Mutating a nanobody against a cyclodeaminase/cyclohydrolase family protein

The target was a cyclodeaminase/cyclohydrolase family protein from Bacillota, possibly a single domain of it.

Target sequence: MNLSNFMDDLRAATGAPGGGAAAAVAGAMGCALFQMVAGVTLSLPRFTEGRDKLEEIRLASERLHTRLLALADEDANAYRKVEAAFKMPRTTAAEKAQRRKSMQEAFTGATESPLRTVDACIEAMALLPGLLKYGNPNAITDIAVGFLMLDAAVCGAAMNAEINLGSIKDEEFKTASSRALESARKQAEGHRPQLSAAMEQAGLQPLK

Starting nanobody, numbered sequentially along the chain: EVQLVESGGGLVQAGGSLRLSCVASGIDIGYVALAWYRQPPGNERDWVATIFGLLTDYADSVKGRFTVSRDNAKNTLYLQMNSLEPEDTATYYCWDEIWEIWGQGTLVTVSS

Here is the predicted structure of the unmutated complex.
Amino acid sequence: MNLSNFMDDLRAATGAPGGGAAAAVAGAMGCALFQMVAGVTLSLPRFTEGRDKLEEIRLASERLHTRLLALADEDANAYRKVEAAFKMPRTTAAEKAQRRKSMQEAFTGATESPLRTVDACIEAMALLPGLLKYGNPNAITDIAVGFLMLDAAVCGAAMNAEINLGSIKDEEFKTASSRALESARKQAEGHRPQLSAAMEQAGLQPLK
Amino acid sequence: EVQLVESGGGLVQAGGSLRLSCVASGIDIGYVALAWYRQPPGNERDWVATIFGLLTDYADSVKGRFTVSRDNAKNTLYLQMNSLEPEDTATYYCWDEIWEIWGQGTLVTVSS
């Protein structure tokens, strides 16, 4: 992904890429920061404790970074499928029926994409305790920025999933999706006290 | 209960303009696909325009003359009709494509 081209596409007067793709990219940046902190800590021989855990974090952050960049493209493609279904013919009863089916499938896909972004970001946030415990204390601001990027991604992707749920008839899917989003928000929020405490210990303002 | 109530119909001279409104209750129009249909006298209902989020689509017969829009704060769907022709004479209906709910319609008559 070329950042300048992505930003040009994002600010264009078009529907894709949009907020869901932007959220995925924000999550990817968060993962990149977590990966960097793990890697920098591992490059310093004086950090002897938890090196296996830090290597695990580095590899997981790299995988999640790559997945989140792919999810940015997936989100843009899901929007284009909504657009395609929206423009299907509706003259005959058969055409109307096929259009309704295709629209429901497209709305479901457009909801699943940001749900996957949320899941990936929550998985990345789970790396935070190990980074705070074993990571170079001098990298606390990079850890905090990484978490804030992931939190923005969770909130933004959750909004994108929720907006599409109003267009979906499958009540079971809607209920499951809403519960997953509520659980994700609680998990994201649950990490803030530990991060805030680490920031205060380093002489920084806690998270707001 | 979902309700759609159209207004703004009337008599207009060929070449003129008219703006139709559809006020929704029981749903948030920002989260649904809404459409305008029209039923010319003695004929079936024909699709006119659809809006969902940033997406709009138009029947070929109205493209460039009609504009669908919405005001989420007023929970209202609009159809701006310009360069009206006698063939545009019809009862115009608001339609929720997801929940398949019709409004009661508003009559537009375009005179020569």

All structures and binding effects here were inferred by computation, not observed in experiments.

The first mutant combined V32N in CDR1 with F52R in CDR2. The binder's V32 had only grazed target G166 and S167, while its F52 lay against target V82, F86 and F107. Basically, the pair pushed predicted binding upward, and this mutant became the parent, the design on which further mutations were made. N32 hydrogen-bonded to target S167, which lost its bond to the backbone of binder Y31. R52 stayed against both target phenylalanines and added a hydrogen bond to target N164. Arginine can lay its hydrocarbon stem along aromatic rings while its tip reaches a polar partner, which may have helped, although neither mutation was tested alone.

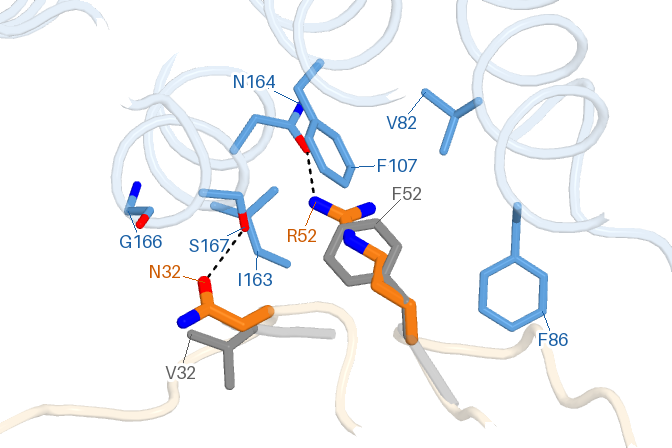
F52R and V32N near target V82, F86, F107, N164 and S167, with old side chains gray, new ones orange and target residues blue. Only one of the repeated predictions is pictured each time, with dashes for its possible hydrogen bonds; the text follows the consensus of the predictions, so the two can differ.

The next mutant carried T56S in CDR2 and I98L in CDR3. The binder's T56 had a backbone hydrogen bond to target K87, and its I98 touched target F107 and S167 and bonded through the backbone to K169. With both applied, binding was presumably reduced, and the parent was kept. S56 only brushed target F86 and K87. L98 held on to target S167 and K169 but left F107. Binder Y31 regained its bond to target S167 at the expense of N32, and binder W99 lost contact with target K169. Moving the side-chain branch from isoleucine's position to leucine's may have disturbed the seating of CDR3.

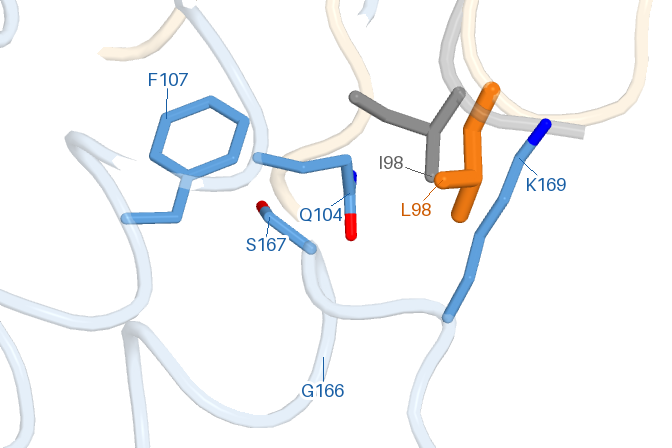
I98L with target F107, S167 and K169.

Y31I in CDR1 was paired with E97Q in CDR3. The binder's Y31 had rested on target I163, and its E97 lay against target R99 in a salt bridge. Given these mutations, the mutant was expected to fall far short of the parent in binding. It could not be placed reliably on the target, so there were no new contacts to read. Glutamine has roughly glutamate's shape without its charge, making the missing salt bridge one plausible cause and the loss of the tyrosine ring another.

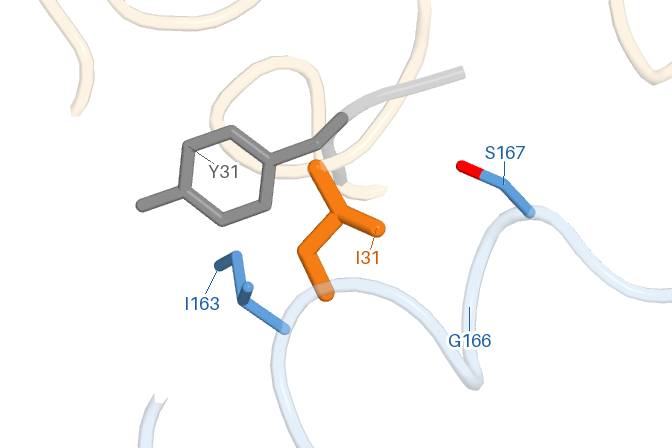
Y31I with target I163, G166 and S167.

T56I was then made alone, replacing the threonine whose backbone bonded to target K87. Its predicted effect on binding was about neutral, and the parent stayed. I56 only skimmed target F86 and K87, the backbone bond was gone, and binder E97 sat less closely against target R99. Apparently neither that bond nor the threonine hydroxyl was essential.

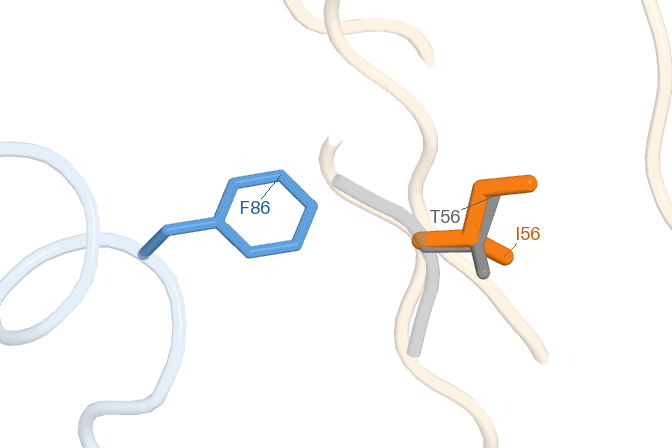
T56I beside target F86.

R52P and E97R came next. The binder's R52 had spanned target F86, F107 and N164, and its E97 paired with target R99. The combination was likely very detrimental to binding relative to the parent. No dependable bound arrangement emerged. Proline has none of arginine's reach and constrains the backbone, while arginine at binder position 97 would face another positive charge. Either could have been enough.

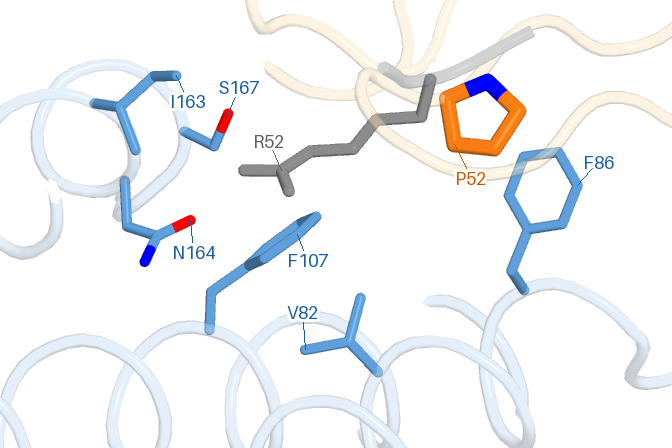
R52P, laid onto the parent's pose, with target F86, F107 and N164.

Another mutant joined D57G in CDR2 to E97D. The binder's D57 had touched target F86 and formed a salt bridge with R90, while its E97 made the bridge to target R99. Basically, these mutations drove predicted binding sharply downward. The model gave no trustworthy pose. Glycine removed one carboxylate and aspartate shortened the reach of the other, so the binder's hold on both target arginines may have weakened at once.

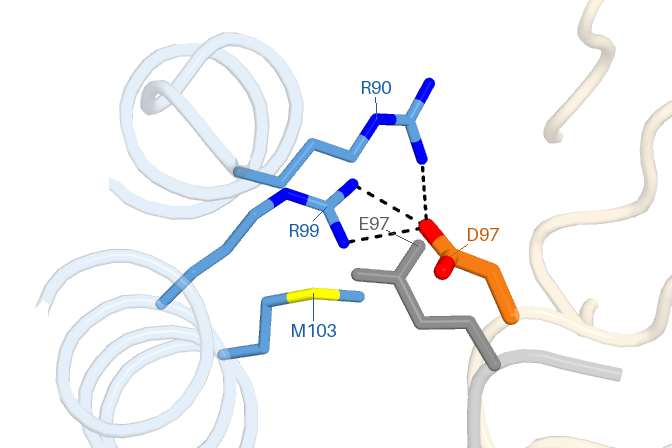
E97D with target R90, R99 and M103.

R52Y and E97Y put tyrosines in place of the binder's arginine beside target F86, F107 and N164 and its glutamate opposite target R99. With these applied, binding was presumably much reduced. The position of the binder was again uncertain. The starting design had accommodated an aromatic ring at position 52, so suspicion fell more on position 97, though this pair could not settle the matter.

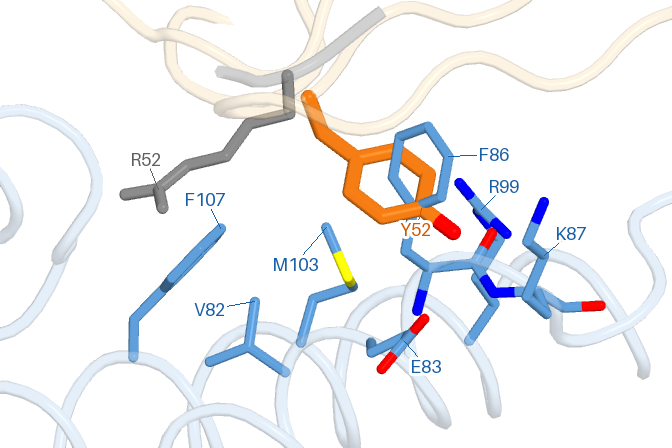
R52Y, laid onto the parent's pose, with target V82, F86 and F107.

T56Q was combined with E97D, again changing the binder residues that bonded to target K87 and R99. Given this pair, the mutant was expected to bind less well than the parent. Q56 made only glancing contact with target F86. D97 kept the salt bridge to target R99 but no longer lay along that side chain, and binder W99 lost target K169. Aspartate thus seemed able to supply the charge, perhaps with a poorer fit. The much larger drop when E97D accompanied D57G also suggested that binder D57 mattered.

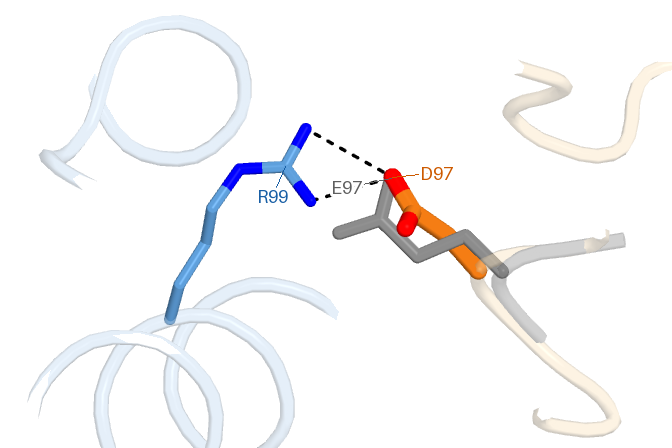
E97D facing target R99.

I51L in CDR2 was tested with I98H. The binder's I51 had scarcely reached target F86, whereas its I98 contacted target F107, S167 and K169. The computed effect on binding was strongly negative. No convincing complex was obtained. A polar, flat histidine may have fitted poorly where isoleucine met target F107, but I51L could also have altered the support beneath CDR2.

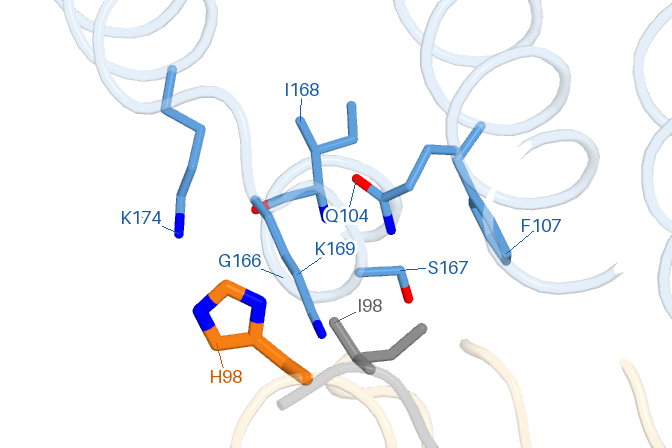
I98H with target F107, S167 and K169.

The following mutant carried Y31P and, in CDR3, E100K. The binder's Y31 had leaned on target I163, and its E100 lay against target R100 and formed salt bridges with R100 and K169. Together the mutations were likely to be highly damaging to binding. The binder found no well-defined placement. Lysine would bring a positive charge to an already positive patch, and proline could have reshaped CDR1, so the two effects could not be separated.

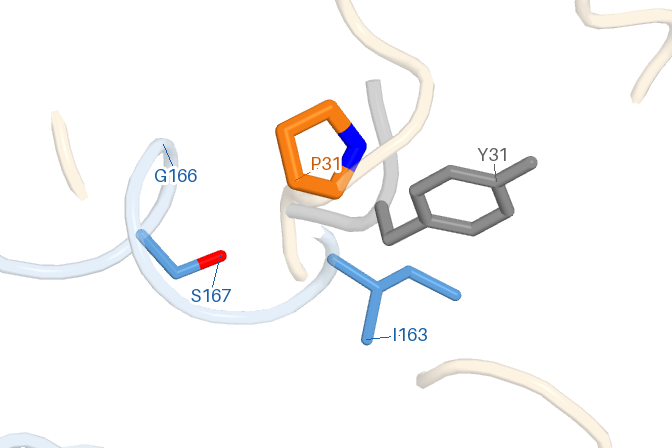
Y31P, laid onto the parent's pose, with target I163, G166 and S167.

D57Y alone replaced the binder's aspartate that touched target F86 and paired with R90. Basically, it sent predicted binding steeply downward. Y57 lay against target F86 and K87 but could not form the salt bridge. Binder A33 came against target F86 and binder E97 picked up target R90, while the links from binder N32 to target S167 and from binder E100 to target K169 disappeared. Removing the charge and adding bulk seemed to have rearranged the interface well beyond the mutated site.

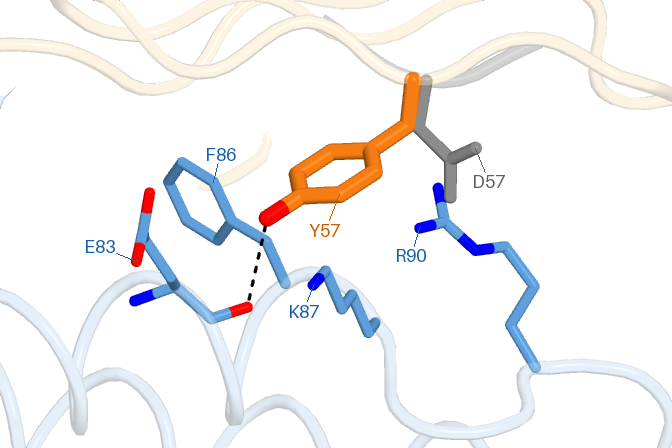
D57Y with target F86, K87 and R90.

L55G removed the CDR2 side chain that had nestled against target E83 and F86. With it applied, binding was presumably far weaker. G55 had no lasting contact with the target, and the whole pose shifted. The binder's framework residue W47 left target R90, and its T50 lost both its contact with target F86 and its hydrogen bond to R90. The leucine probably served as a hydrophobic anchor that kept its neighbors in register.

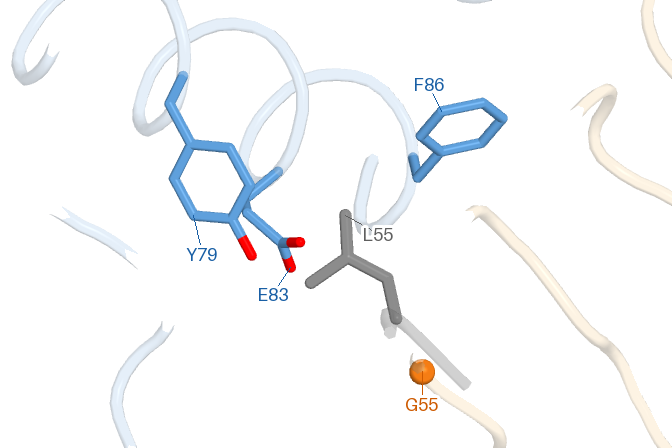
L55G with target Y79, E83 and F86.

L54N and L55Y changed adjacent CDR2 residues. The binder's L54 had lightly touched target Y79, and its L55 sat against target E83 and F86. Given both mutations, the mutant was expected to bind far less well than the parent. N54 made no consistent contact, and Y55 lay against target F86 and K87 instead of E83. Binder A33 gained target F86, but binder D57 lost both that contact and its salt bridge to target R90. The larger ring may have displaced the loop, with an unknown contribution from L54N.

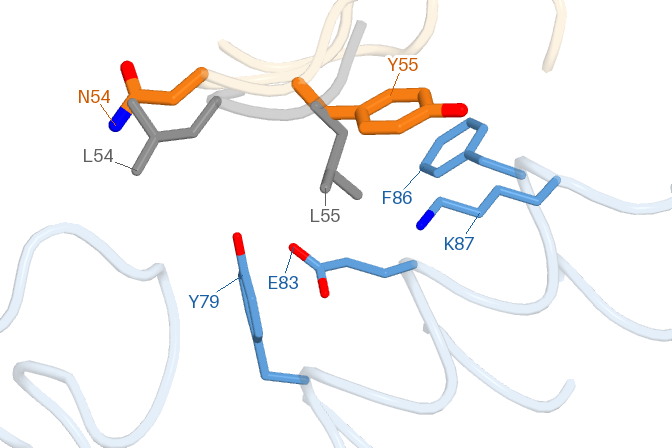
L55Y and L54N with target Y79, E83, F86 and K87.

A33V changed a CDR1 alanine that had only just reached target M103. Its predicted effect on binding was positive, and this mutant became the new parent. V33 fitted against target M103 and F107, and binder E97 also gained contact with M103. Valine's extra methyl groups probably filled spare room beside this hydrophobic patch without pushing other contacts apart. Because the mutation was made alone, the gain could be assigned to it.

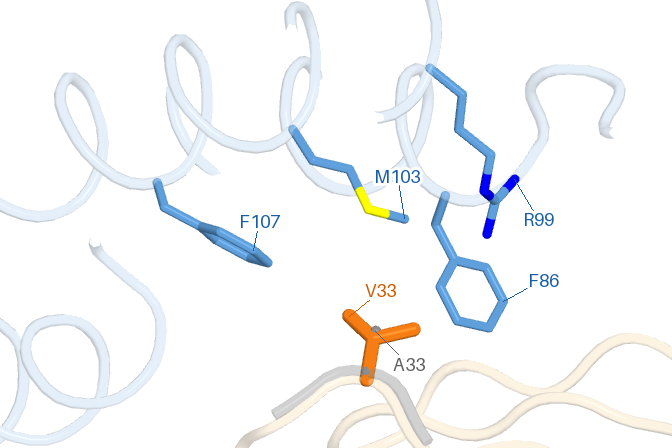
A33V with target F86, M103 and F107.

L55F returned to the binder's leucine beside target E83 and F86. Relative to the parent, now carrying V33, it was likely detrimental to binding and was not kept. F55 retained both contacts and added target Y79, so the contacts alone did not explain the decline. Taken with the glycine and tyrosine mutants, the result suggested that leucine's size and shape suited this spot.

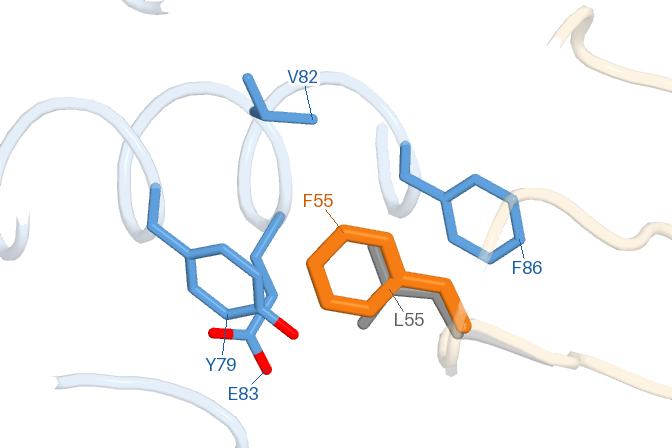
L55F with target Y79, E83 and F86.

N32A was paired with T50S in CDR2. The binder's N32 had hydrogen-bonded to target S167, and its T50 touched target F86 and hydrogen-bonded to R90. Basically, the pair moved predicted binding upward, and both mutations passed into the parent. A32 made no stable contact, while S50 preserved the interactions of the threonine. Binder V33 now reached target F86, binder D57 met target K87 and binder I98 lay against target K169, though binder E97 left target M103. Smaller side chains may have let the surfaces settle together, but neither mutation could take sole credit. The bond from N32 was evidently dispensable in this setting.

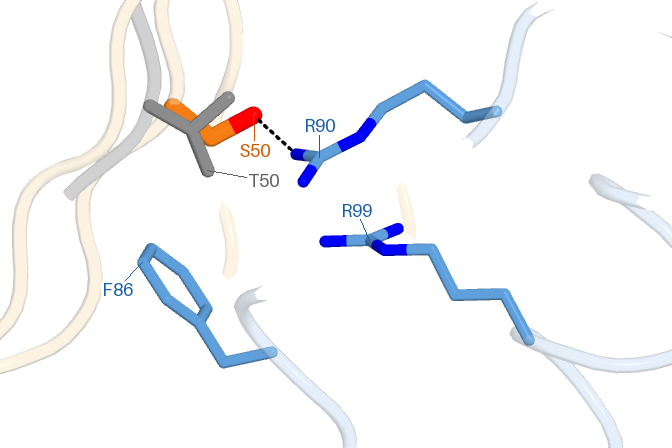
T50S with target F86 and R90.

E97Y was then made alone, replacing the binder's salt-bridge partner for target R99. With it applied, binding was presumably greatly reduced, and the parent was retained. Y97 lay against target R100 and M103 and hydrogen-bonded to Q104, but the salt bridge was gone. Binder I98 lost its backbone bond to target K169, and binder W99 lost both K169 and a hydrogen bond to the backbone of target G166. The new contacts apparently could not repay the lost charge and the disturbance to CDR3, in keeping with the poor predictions for every mutant that changed E97.

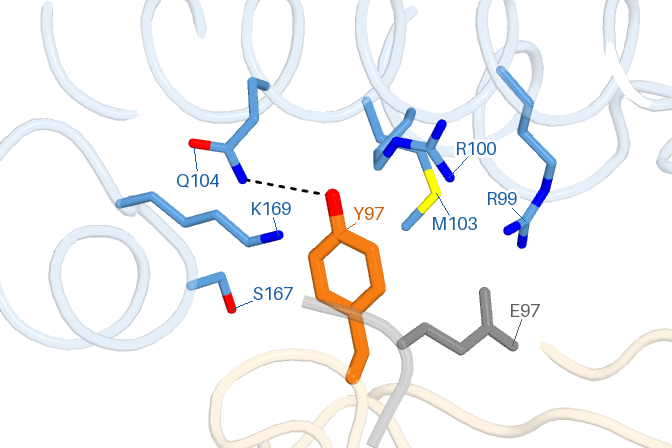
E97Y with target R99, R100, M103, Q104 and K169.

The best design overall was the mutant from the N32A and T50S step, which differed from the start by V32A, A33V, T50S and F52R. It was predicted to bind far better than the starting nanobody, and its interface was modelled with confidence.

Final sequence: EVQLVESGGGLVQAGGSLRLSCVASGIDIGYAVLAWYRQPPGNERDWVASIRGLLTDYADSVKGRFTVSRDNAKNTLYLQMNSLEPEDTATYYCWDEIWEIWGQGTLVTVSS

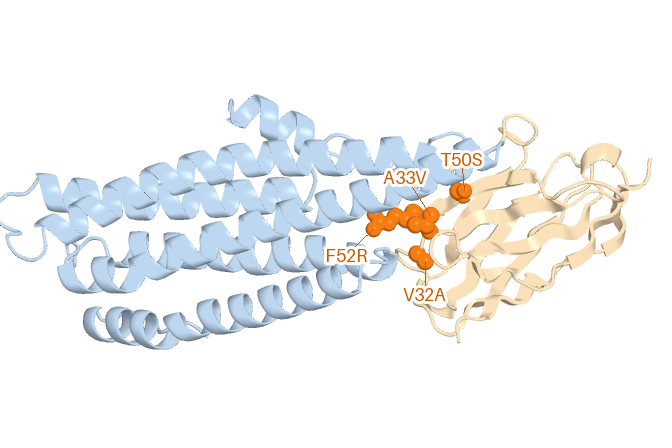
The whole final complex, with the target pale blue, the binder pale orange and the side chains that differ from the start as orange spheres.

For this target, the predictions favored a close fit to the hydrophobic patch of F86, M103 and F107. On the binder, that meant valine at 33, leucine at 55 beside target E83 and F86, and a small hydroxyl side chain at 50 bonding to target R90. Arginine at 52 covered the target's phenylalanines while bonding to N164 and the backbone of I163, though its benefit was seen only alongside another mutation.

Around that patch, the predictions favored acidic binder residues facing the target's positive charges: D57 opposite R90, E97 opposite R99 and, on less direct evidence, E100 opposite K169. The best design also kept Y31 against target I163, W47 against target R90, and I98 and W99 along the target's G166 to K169 stretch. Binder position 32 needed no contact of its own, and position 56 tolerated isoleucine. The predictions argued against removing or reversing the binder's negative charges, against glycine or aromatic rings at 55, and against accepting new contacts at the cost of an existing salt bridge.